Side-chain choices in a minibinder for a Streptomyces Big-1 domain-containing protein

The surface this binder covered on its target, a Big-1 domain-containing protein from Streptomyces, combined a short, largely hydrophobic helical stretch with neighbouring strands and loops bearing both nonpolar and charged side chains. The binder was a 72-residue minibinder that met this surface with two helices and the loop between them. All structures and changes in binding described here were computed, and none was measured.

Target sequence: MTTPAQQQQQWQQYQQFLQWQQMQQMQQQQQPWQQSQETTVVHKENVHLTTSTVRAGIIGMAQAQLRARLTDLDGEGIAGETISFVVTSTREEFGSSTTDDQGVAQLDTGANIADPQIWISAGTSGYTAIYNGSKRYKSQEARGKFQIAL

Starting binder sequence: NLSKIIKKLMKKIMMITVMLMLYIFNRIMGLDDPDDYHNNEDSEEEEKIIKKLEKIMKELMKIMQKIFKKLQ

This is the structural model for those sequences.
């Protein structure tokens, strides 16, 4: 019942099936390393970030020292972390400072605070301390204010 | 020279003017209160006033700079 041409066509289909099976086995051997990437969720700890009110005198035009304290939820200071200080309204950076053993970062604004245009924005909106987080700790922001005195 | 001294004086006048306006602002808004719990809620009305004051002070500074430039 089967002609020679039909036998050759069946043999060719069988060869294609064998090639297809071999290709699937090679693809499976290449895929195991793609499945090794598991999605992990890293749970970071919350922090407390607080700021101080900074006093600035009209007569002295004193240079302001910005202060922020970074602690864990138990109130223990977190050392070695970078805190950035910006003008709240403009987000212009005063600079950054590293926390000490008590979690305190201090920044002397220097000549930046002596500029009248910076004072307009900083004096009305205050400053913001920014902690961008780390592998262990979540990011946080805290607002601080300037108290202008005679 | 005289021009250098005048520029320094104009900068000091600008700074004193800004600090006086900020002092008056602190008194009006009650920012001299030592308690941190005074209106913990960030009032929308307060923020609008702060933004308006910031704009007014910036415009005043531009006017003073124009006057200063004409005096040179």
């Amino acid at each position: 019942m089967t002609t020679p041409a039909q036998q050759q066509q069946q043999w060719q289909q069988y060869q294609q099936f064998l090639q297809w099976q071999q290709m699937q086995q090679m693809q499976q051997q290449q895929q195991p390393w793609q499945q090794s990437q598991e999605t992990t969720v890293v749970h970071k700890e919350n922090v407390h970030l607080t700021t101080s009110t900074v006093r600035a005198g009209i007569i002295g035009m004193a240079q302001a020292q910005l202060r922020a304290r970074l602690t864990d939820l138990d109130g223990e200071g977190i050392a070695g972390e970078t805190i950035s200080f910006v003008v709240t309204s403009t987000r212009e950076e005063f600079g950054s400072s590293t926390t000490d053993d008590q979690g305190v970062a201090q920044l002397d604004t220097g000549a930046n605070i002596a500029d009248p245009q910076i004072w307009i924005s900083a004096g009305t909106s205050g400053y913001t301390a920014i902690y961008n987080g780390s592998k262990r700790y979540k990011s946080q922001e805290a607002r601080g204010k300037f108290q202008i005195a005679l | 020279n005289l021009s250098k001294i005048i520029k320094k004086l104009m900068k000091k006048i600008m700074m004193i003017t800004v600090m006086l306006m900020l002092y008056i602002f602190n008194r009006i808004m009650g920012l001299d209160d030592p308690d941190d719990y005074h209106n913990n809620e960030d009032s929308e009305e307060e923020e609008k006033i702060i933004k308006k004051l910031e704009k007014i002070m910036k415009e005043l500074m531009k006017i003073m700079q124009k006057i200063f430039k004409k005096l040179q």

In the starting model, the binder's first helix laid M15, V18, M19 and L22 against target W119 and its surroundings, while the second helix covered target I120, S121 and T124. Each step made one substitution in the current lead, meaning the best design up to that point.

Step 1, Y37W in the binder's loop, raised predicted affinity and became the current lead. The tyrosine had made no steady contact, whereas the tryptophan lay against target T50, T51, R67, A68, R69 and V104. Its larger ring probably reached across these strands, where threonine methyl groups and arginine stems offer nonpolar surface. Binder L31 and N39 also gained contacts, with target Q147 and A142 respectively.

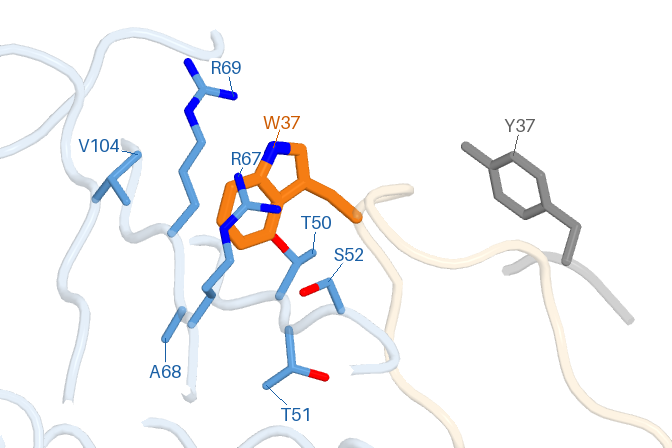
Y37W beside target T50, T51, R67, R69 and V104, with the old side chain gray, the new one orange and target residues blue. In every panel, a dashed line is a polar contact in that particular model; the description keeps to bonds found in a majority of the models.

Step 2, E54L in the second helix, ranked far lower. The glutamate had hydrogen-bonded to target S89 and S121 and rested against T124, and with leucine the binder could not be placed confidently. Leucine cannot accept hydrogen bonds, so it probably left those serine hydroxyls without a partner.

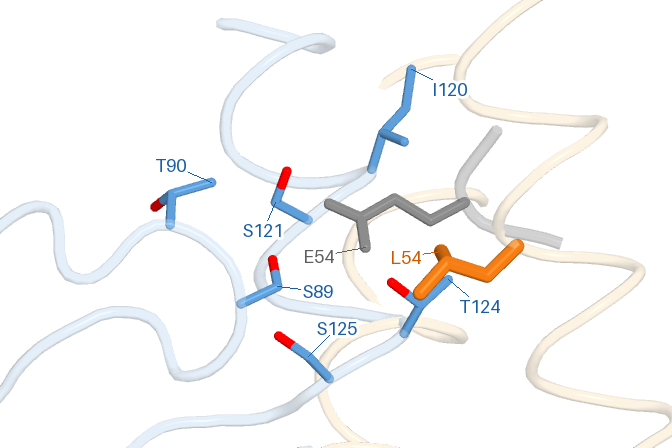
E54L laid onto the earlier pose, near target S89, S121 and T124.

In step 3, L22Q in the first helix, predicted affinity fell steeply. The leucine had nestled among target W119, G123, T124 and I148, while the variant had no reliable binding pose. Burying a polar amide in that mostly nonpolar hollow was the likely cost.

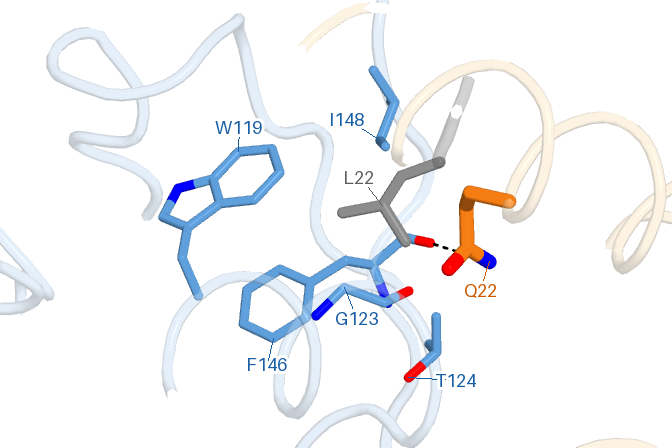
L22Q among target W119, G123, T124 and I148.

Step 4, W37Q, was far inferior by the score. Glutamine held none of the tryptophan's contacts, and neighbouring binder H38 lost its backbone hydrogen bond to target T51. This suggested that the ring also helped position the adjacent loop backbone.

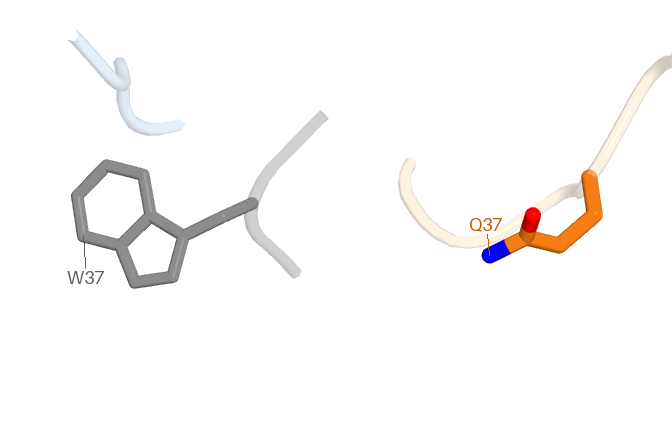
W37Q, with the old binder laid onto the new pose.

Step 5, K58A in the second helix, was predicted to be highly damaging. The lysine had only grazed target I120 and S121, and alanine still grazed I120, so the contacts did not explain a loss this large.

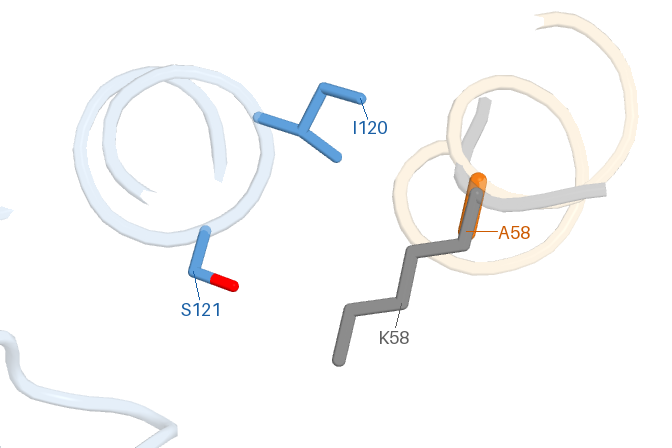
K58A near target I120 and S121.

With W37V in step 6, the modelled interface deteriorated sharply. Valine found no lasting contact on the strands that tryptophan had covered, and binder L31 came away from target Q147. Hydrophobicity alone was apparently insufficient, and together with tyrosine and glutamine, the result pointed to a need for the size and shape of the indole ring.

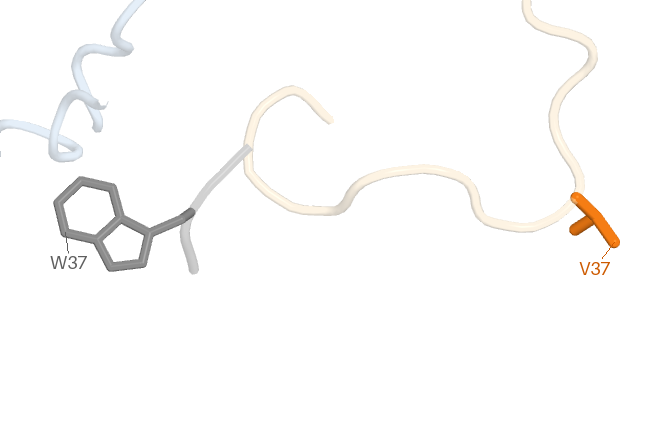
W37V, with the earlier binder superimposed on the new pose.

Step 7, L22D, ranked far below the current lead. The leucine's packing around target W119 and I148 gave way to an uncertain pose. A carboxylate is even harder to strip of water than an amide, which fitted the view that this site needs a nonpolar occupant.

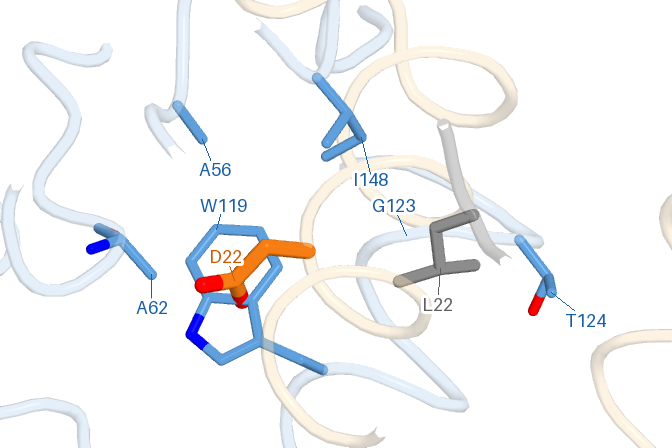
L22D laid onto the earlier pose, near target W119, G123, T124 and I148.

Step 8, L22F, also brought a large fall in predicted affinity. Although phenylalanine is hydrophobic, the model could not settle on a placement for the binder. The rigid ring may have been too bulky for the space leucine filled over target G123.

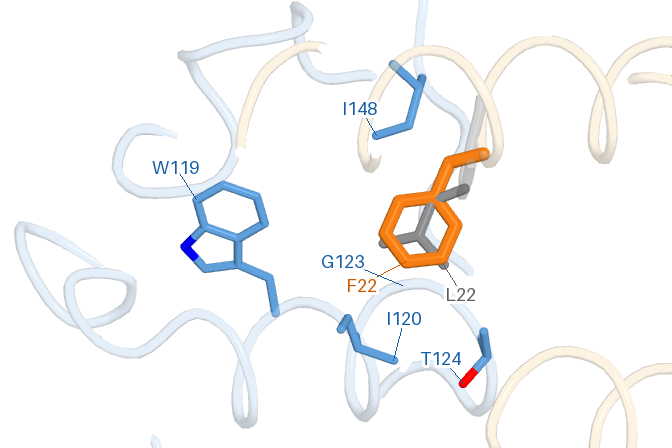
L22F beside target W119, I120, G123, T124 and I148.

Step 9, H38L in the loop, was much inferior by the score. Histidine had paired its backbone with that of target T51, leaned on target S52 and hydrogen-bonded to target T53. Leucine kept none of this, and binder W37 lost target T50 while picking up K145. Removing the polar side chain seemed to have shifted the loop off its strand.

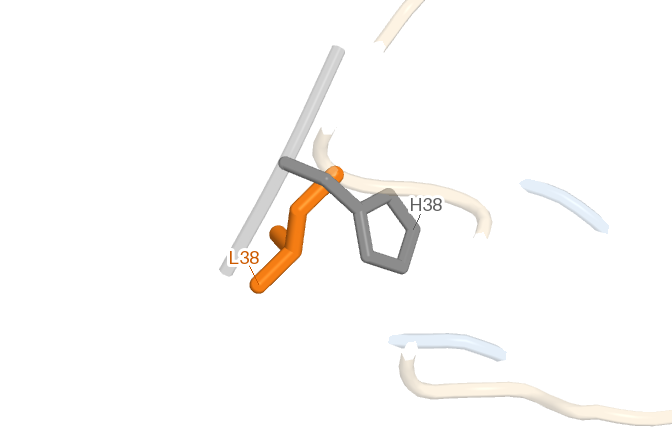
H38L, with the old binder laid onto the new pose.

Step 10, L22Y, was predicted to be severely damaging. No dependable pose emerged to replace the leucine's fit between target W119 and I148. With both aromatic and both polar replacements faring badly, the site appeared selective for shape as well as hydrophobicity.

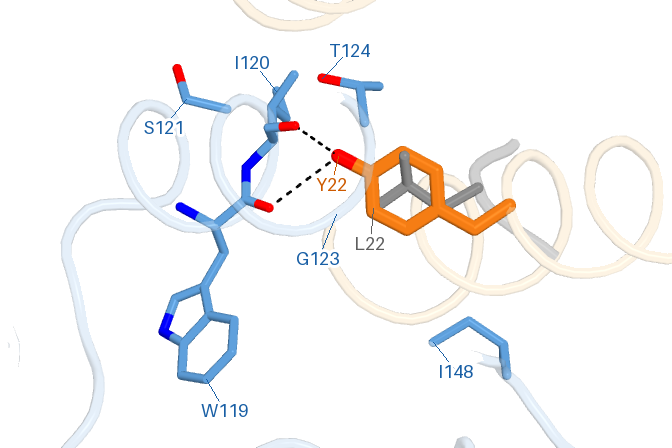
L22Y among target W119, G123, T124 and I148.

Step 11, M57F in the second helix, ranked lower. Phenylalanine kept the methionine's contact with target I120 and added T124, but binder M15, M19 and L53 lost their respective contacts with target W119, I148 and T124. The ring may have nudged both helices, at a cost that the new contacts did not repay.

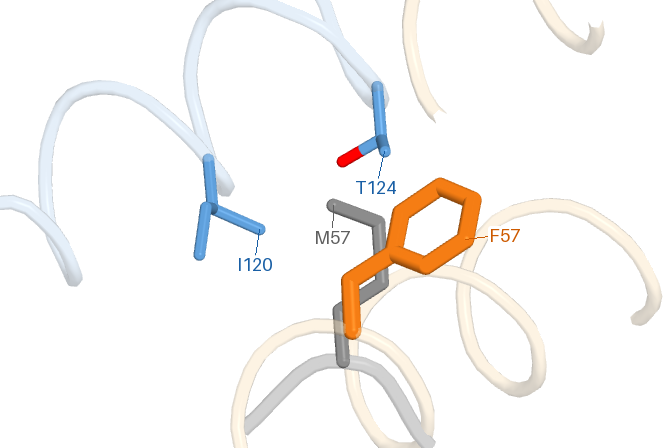
M57F against target I120 and T124.

Step 12, H38Q, left predicted affinity about level, so histidine stayed. Glutamine preserved the backbone pairing with target T51 and a hydrogen bond to target T53. Set beside the leucine result, this suggested that hydrogen bonding mattered more here than the histidine ring itself.

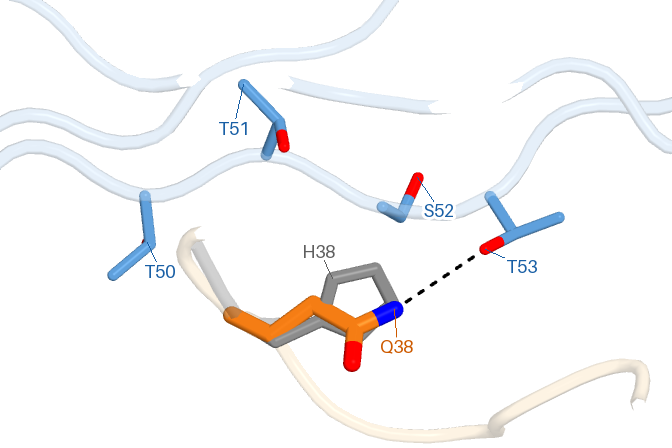
H38Q alongside target T50, T51, S52 and T53.

In step 13, L53T in the second helix, the modelled interface improved, and this variant, still carrying Y37W, became the current lead. Threonine touched target T124 just as leucine had. Elsewhere, binder F25 reached T124 too, binder L20 met target I58, and binder D42 formed a salt bridge with target R143. The smaller side chain may have let its neighbours settle closer.

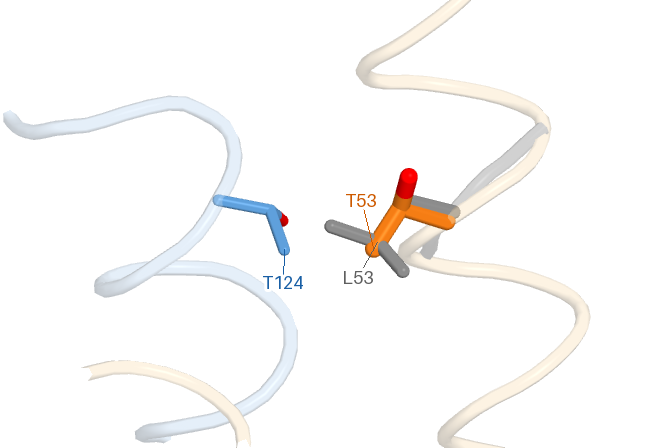
Binder L53T next to target T124.

Step 14, N39R in the loop, ranked about the same and was not kept. Asparagine had touched target A142 and hydrogen-bonded to the backbone of R143, whereas arginine only brushed that area. New packing between binder N40 and target R143 may have compensated.

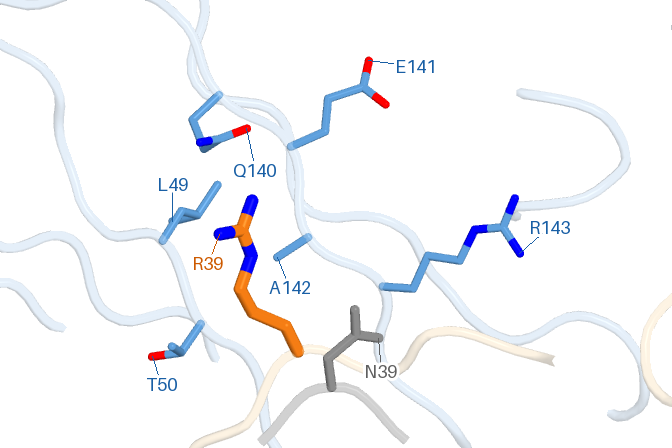
N39R near target L49, T50, A142 and R143.

Step 15, N39L, was predicted to be tolerated, with no gain to carry forward. Leucine rested on target T50 in place of A142 and R143, and binder N40 lost its backbone pairing with target R143. Since such different side chains ranked alike, the asparagine's particular contacts seemed dispensable.

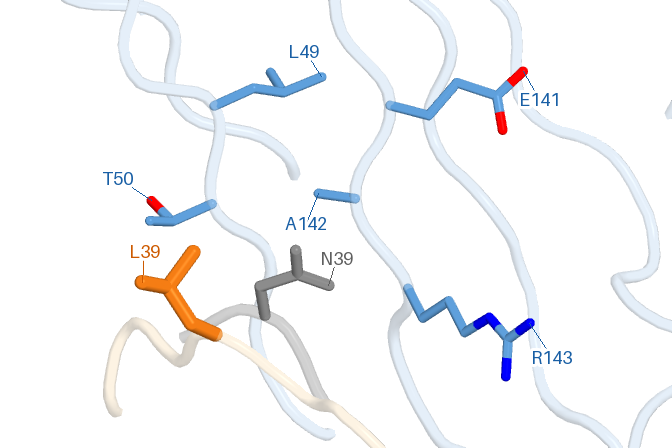
N39L beside target T50, A142 and R143.

Step 16, M61V in the second helix, made little difference to the score, and methionine remained. Valine kept the contact with target I120 but no longer reached P116. Binder K58 gained packing against target Q117 and a hydrogen bond to S121, possibly balancing that loss.

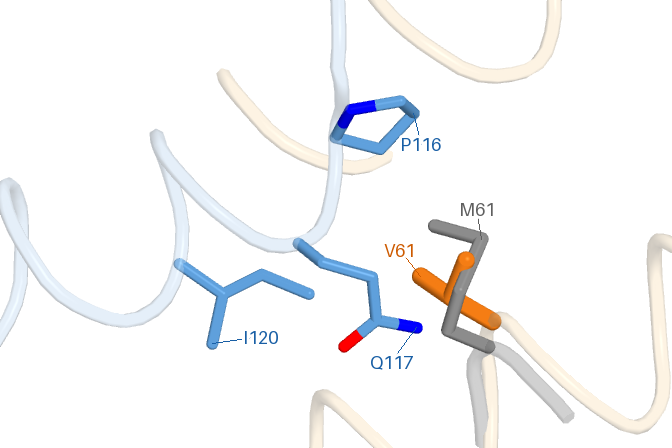
M61V near target P116, Q117 and I120.

After step 17, L20F in the first helix, predicted affinity was essentially unchanged and the current lead stood. Leucine had lain against target I58, which phenylalanine only skimmed. That contact had come and gone in earlier variants, so it probably contributed little.

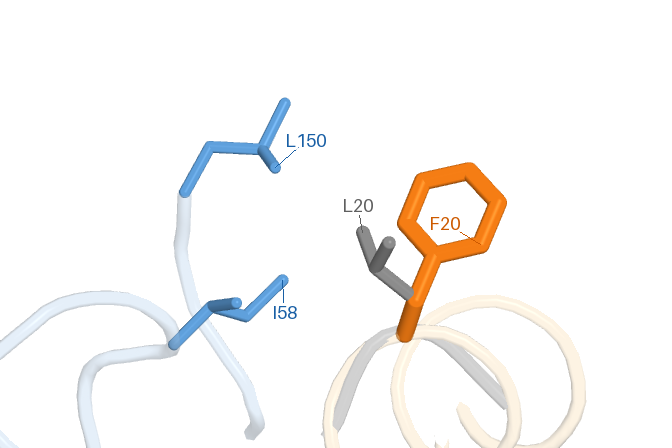
L20F beside target I58 and L150.

Step 18, D42Y in the loop, was predicted to be advantageous and joined Y37W and L53T in the current lead. Aspartate had formed salt bridges with target R143 and K145, while tyrosine lay against R143. Exposed salt bridges often yield little net energy, and an aromatic ring against arginine may have been worth more. The surroundings also shifted: binder N26 gained a hydrogen bond to the backbone of target F146 and binder Y23 reached target A149, while binder H38 lost contacts with target S52 and T53.

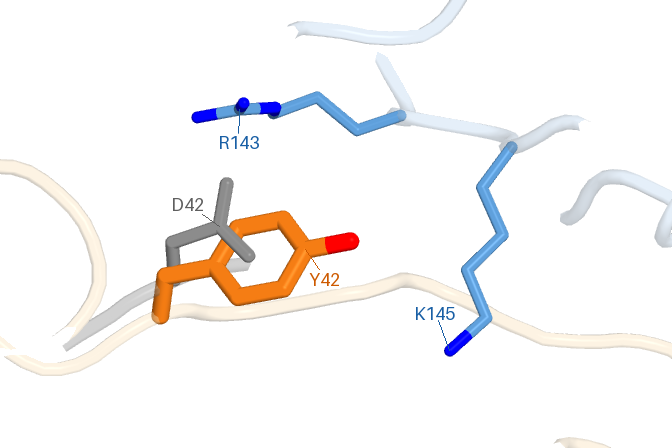
D42Y next to target R143 and K145.

Step 19, I50H in the second helix, ranked far lower. Isoleucine had covered target T124 and S125, and histidine exchanged that packing for a hydrogen bond to the T124 backbone. Binder N26 also lost its hold on target F146 and Q147. The new polar contact was apparently a poor trade for a close nonpolar fit.

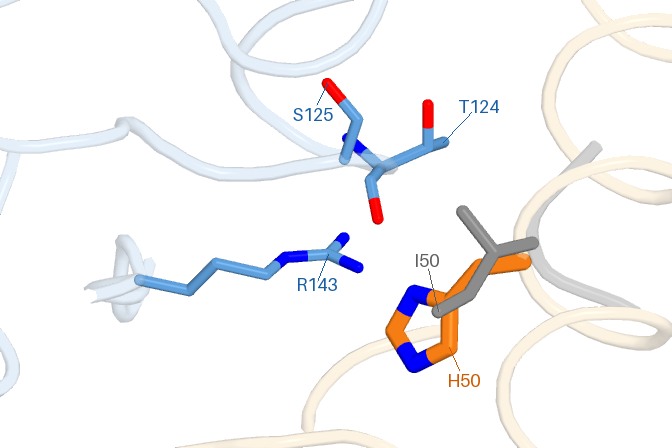
I50H near target T124, S125 and R143.

The best design overall was the one from step 18, carrying Y37W, L53T and D42Y. It ranked far higher than the start, and its interface was predicted with confidence.

Final binder sequence: NLSKIIKKLMKKIMMITVMLMLYIFNRIMGLDDPDDWHNNEYSEEEEKIIKKTEKIMKELMKIMQKIFKKLQ

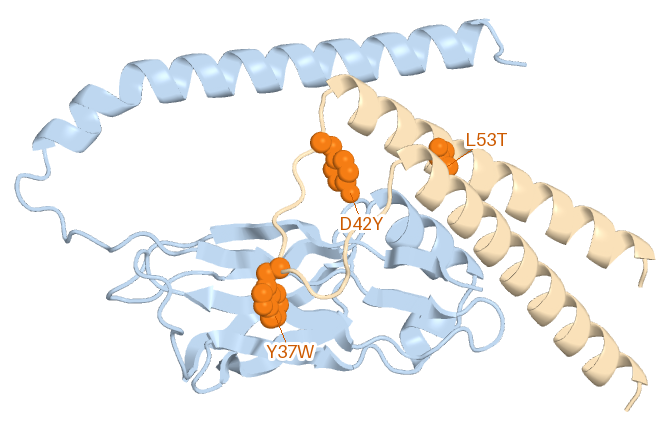
The whole final complex, with the target pale blue, the binder pale orange and the Y37W, D42Y and L53T side chains as orange spheres.

For this target, the predictions favored a binder that covered the helical patch with closely fitting side chains and held the strands with its loop. On the binder's helices, that meant leucine at 22 between target W119 and I148, isoleucine at 50 over target T124 and S125, and glutamate at 54 to pair with target S89 and S121. Threonine was preferred to leucine at binder position 53 and flexible methionine to phenylalanine at 57, while lysine at 58 was worth keeping for reasons the contacts did not reveal.

In the binder's loop, the predictions favored tryptophan at 37, a hydrogen-bonding histidine or glutamine at 38, and tyrosine at 42 against target R143. Binder positions 20, 39 and 61 accepted the alternatives tried. The changes to avoid, by these models, were polar or aromatic residues at 22, smaller side chains at 37, leucine in place of the hydrogen-bonding residues at 38 and 54, and histidine in place of the nonpolar packing at 50.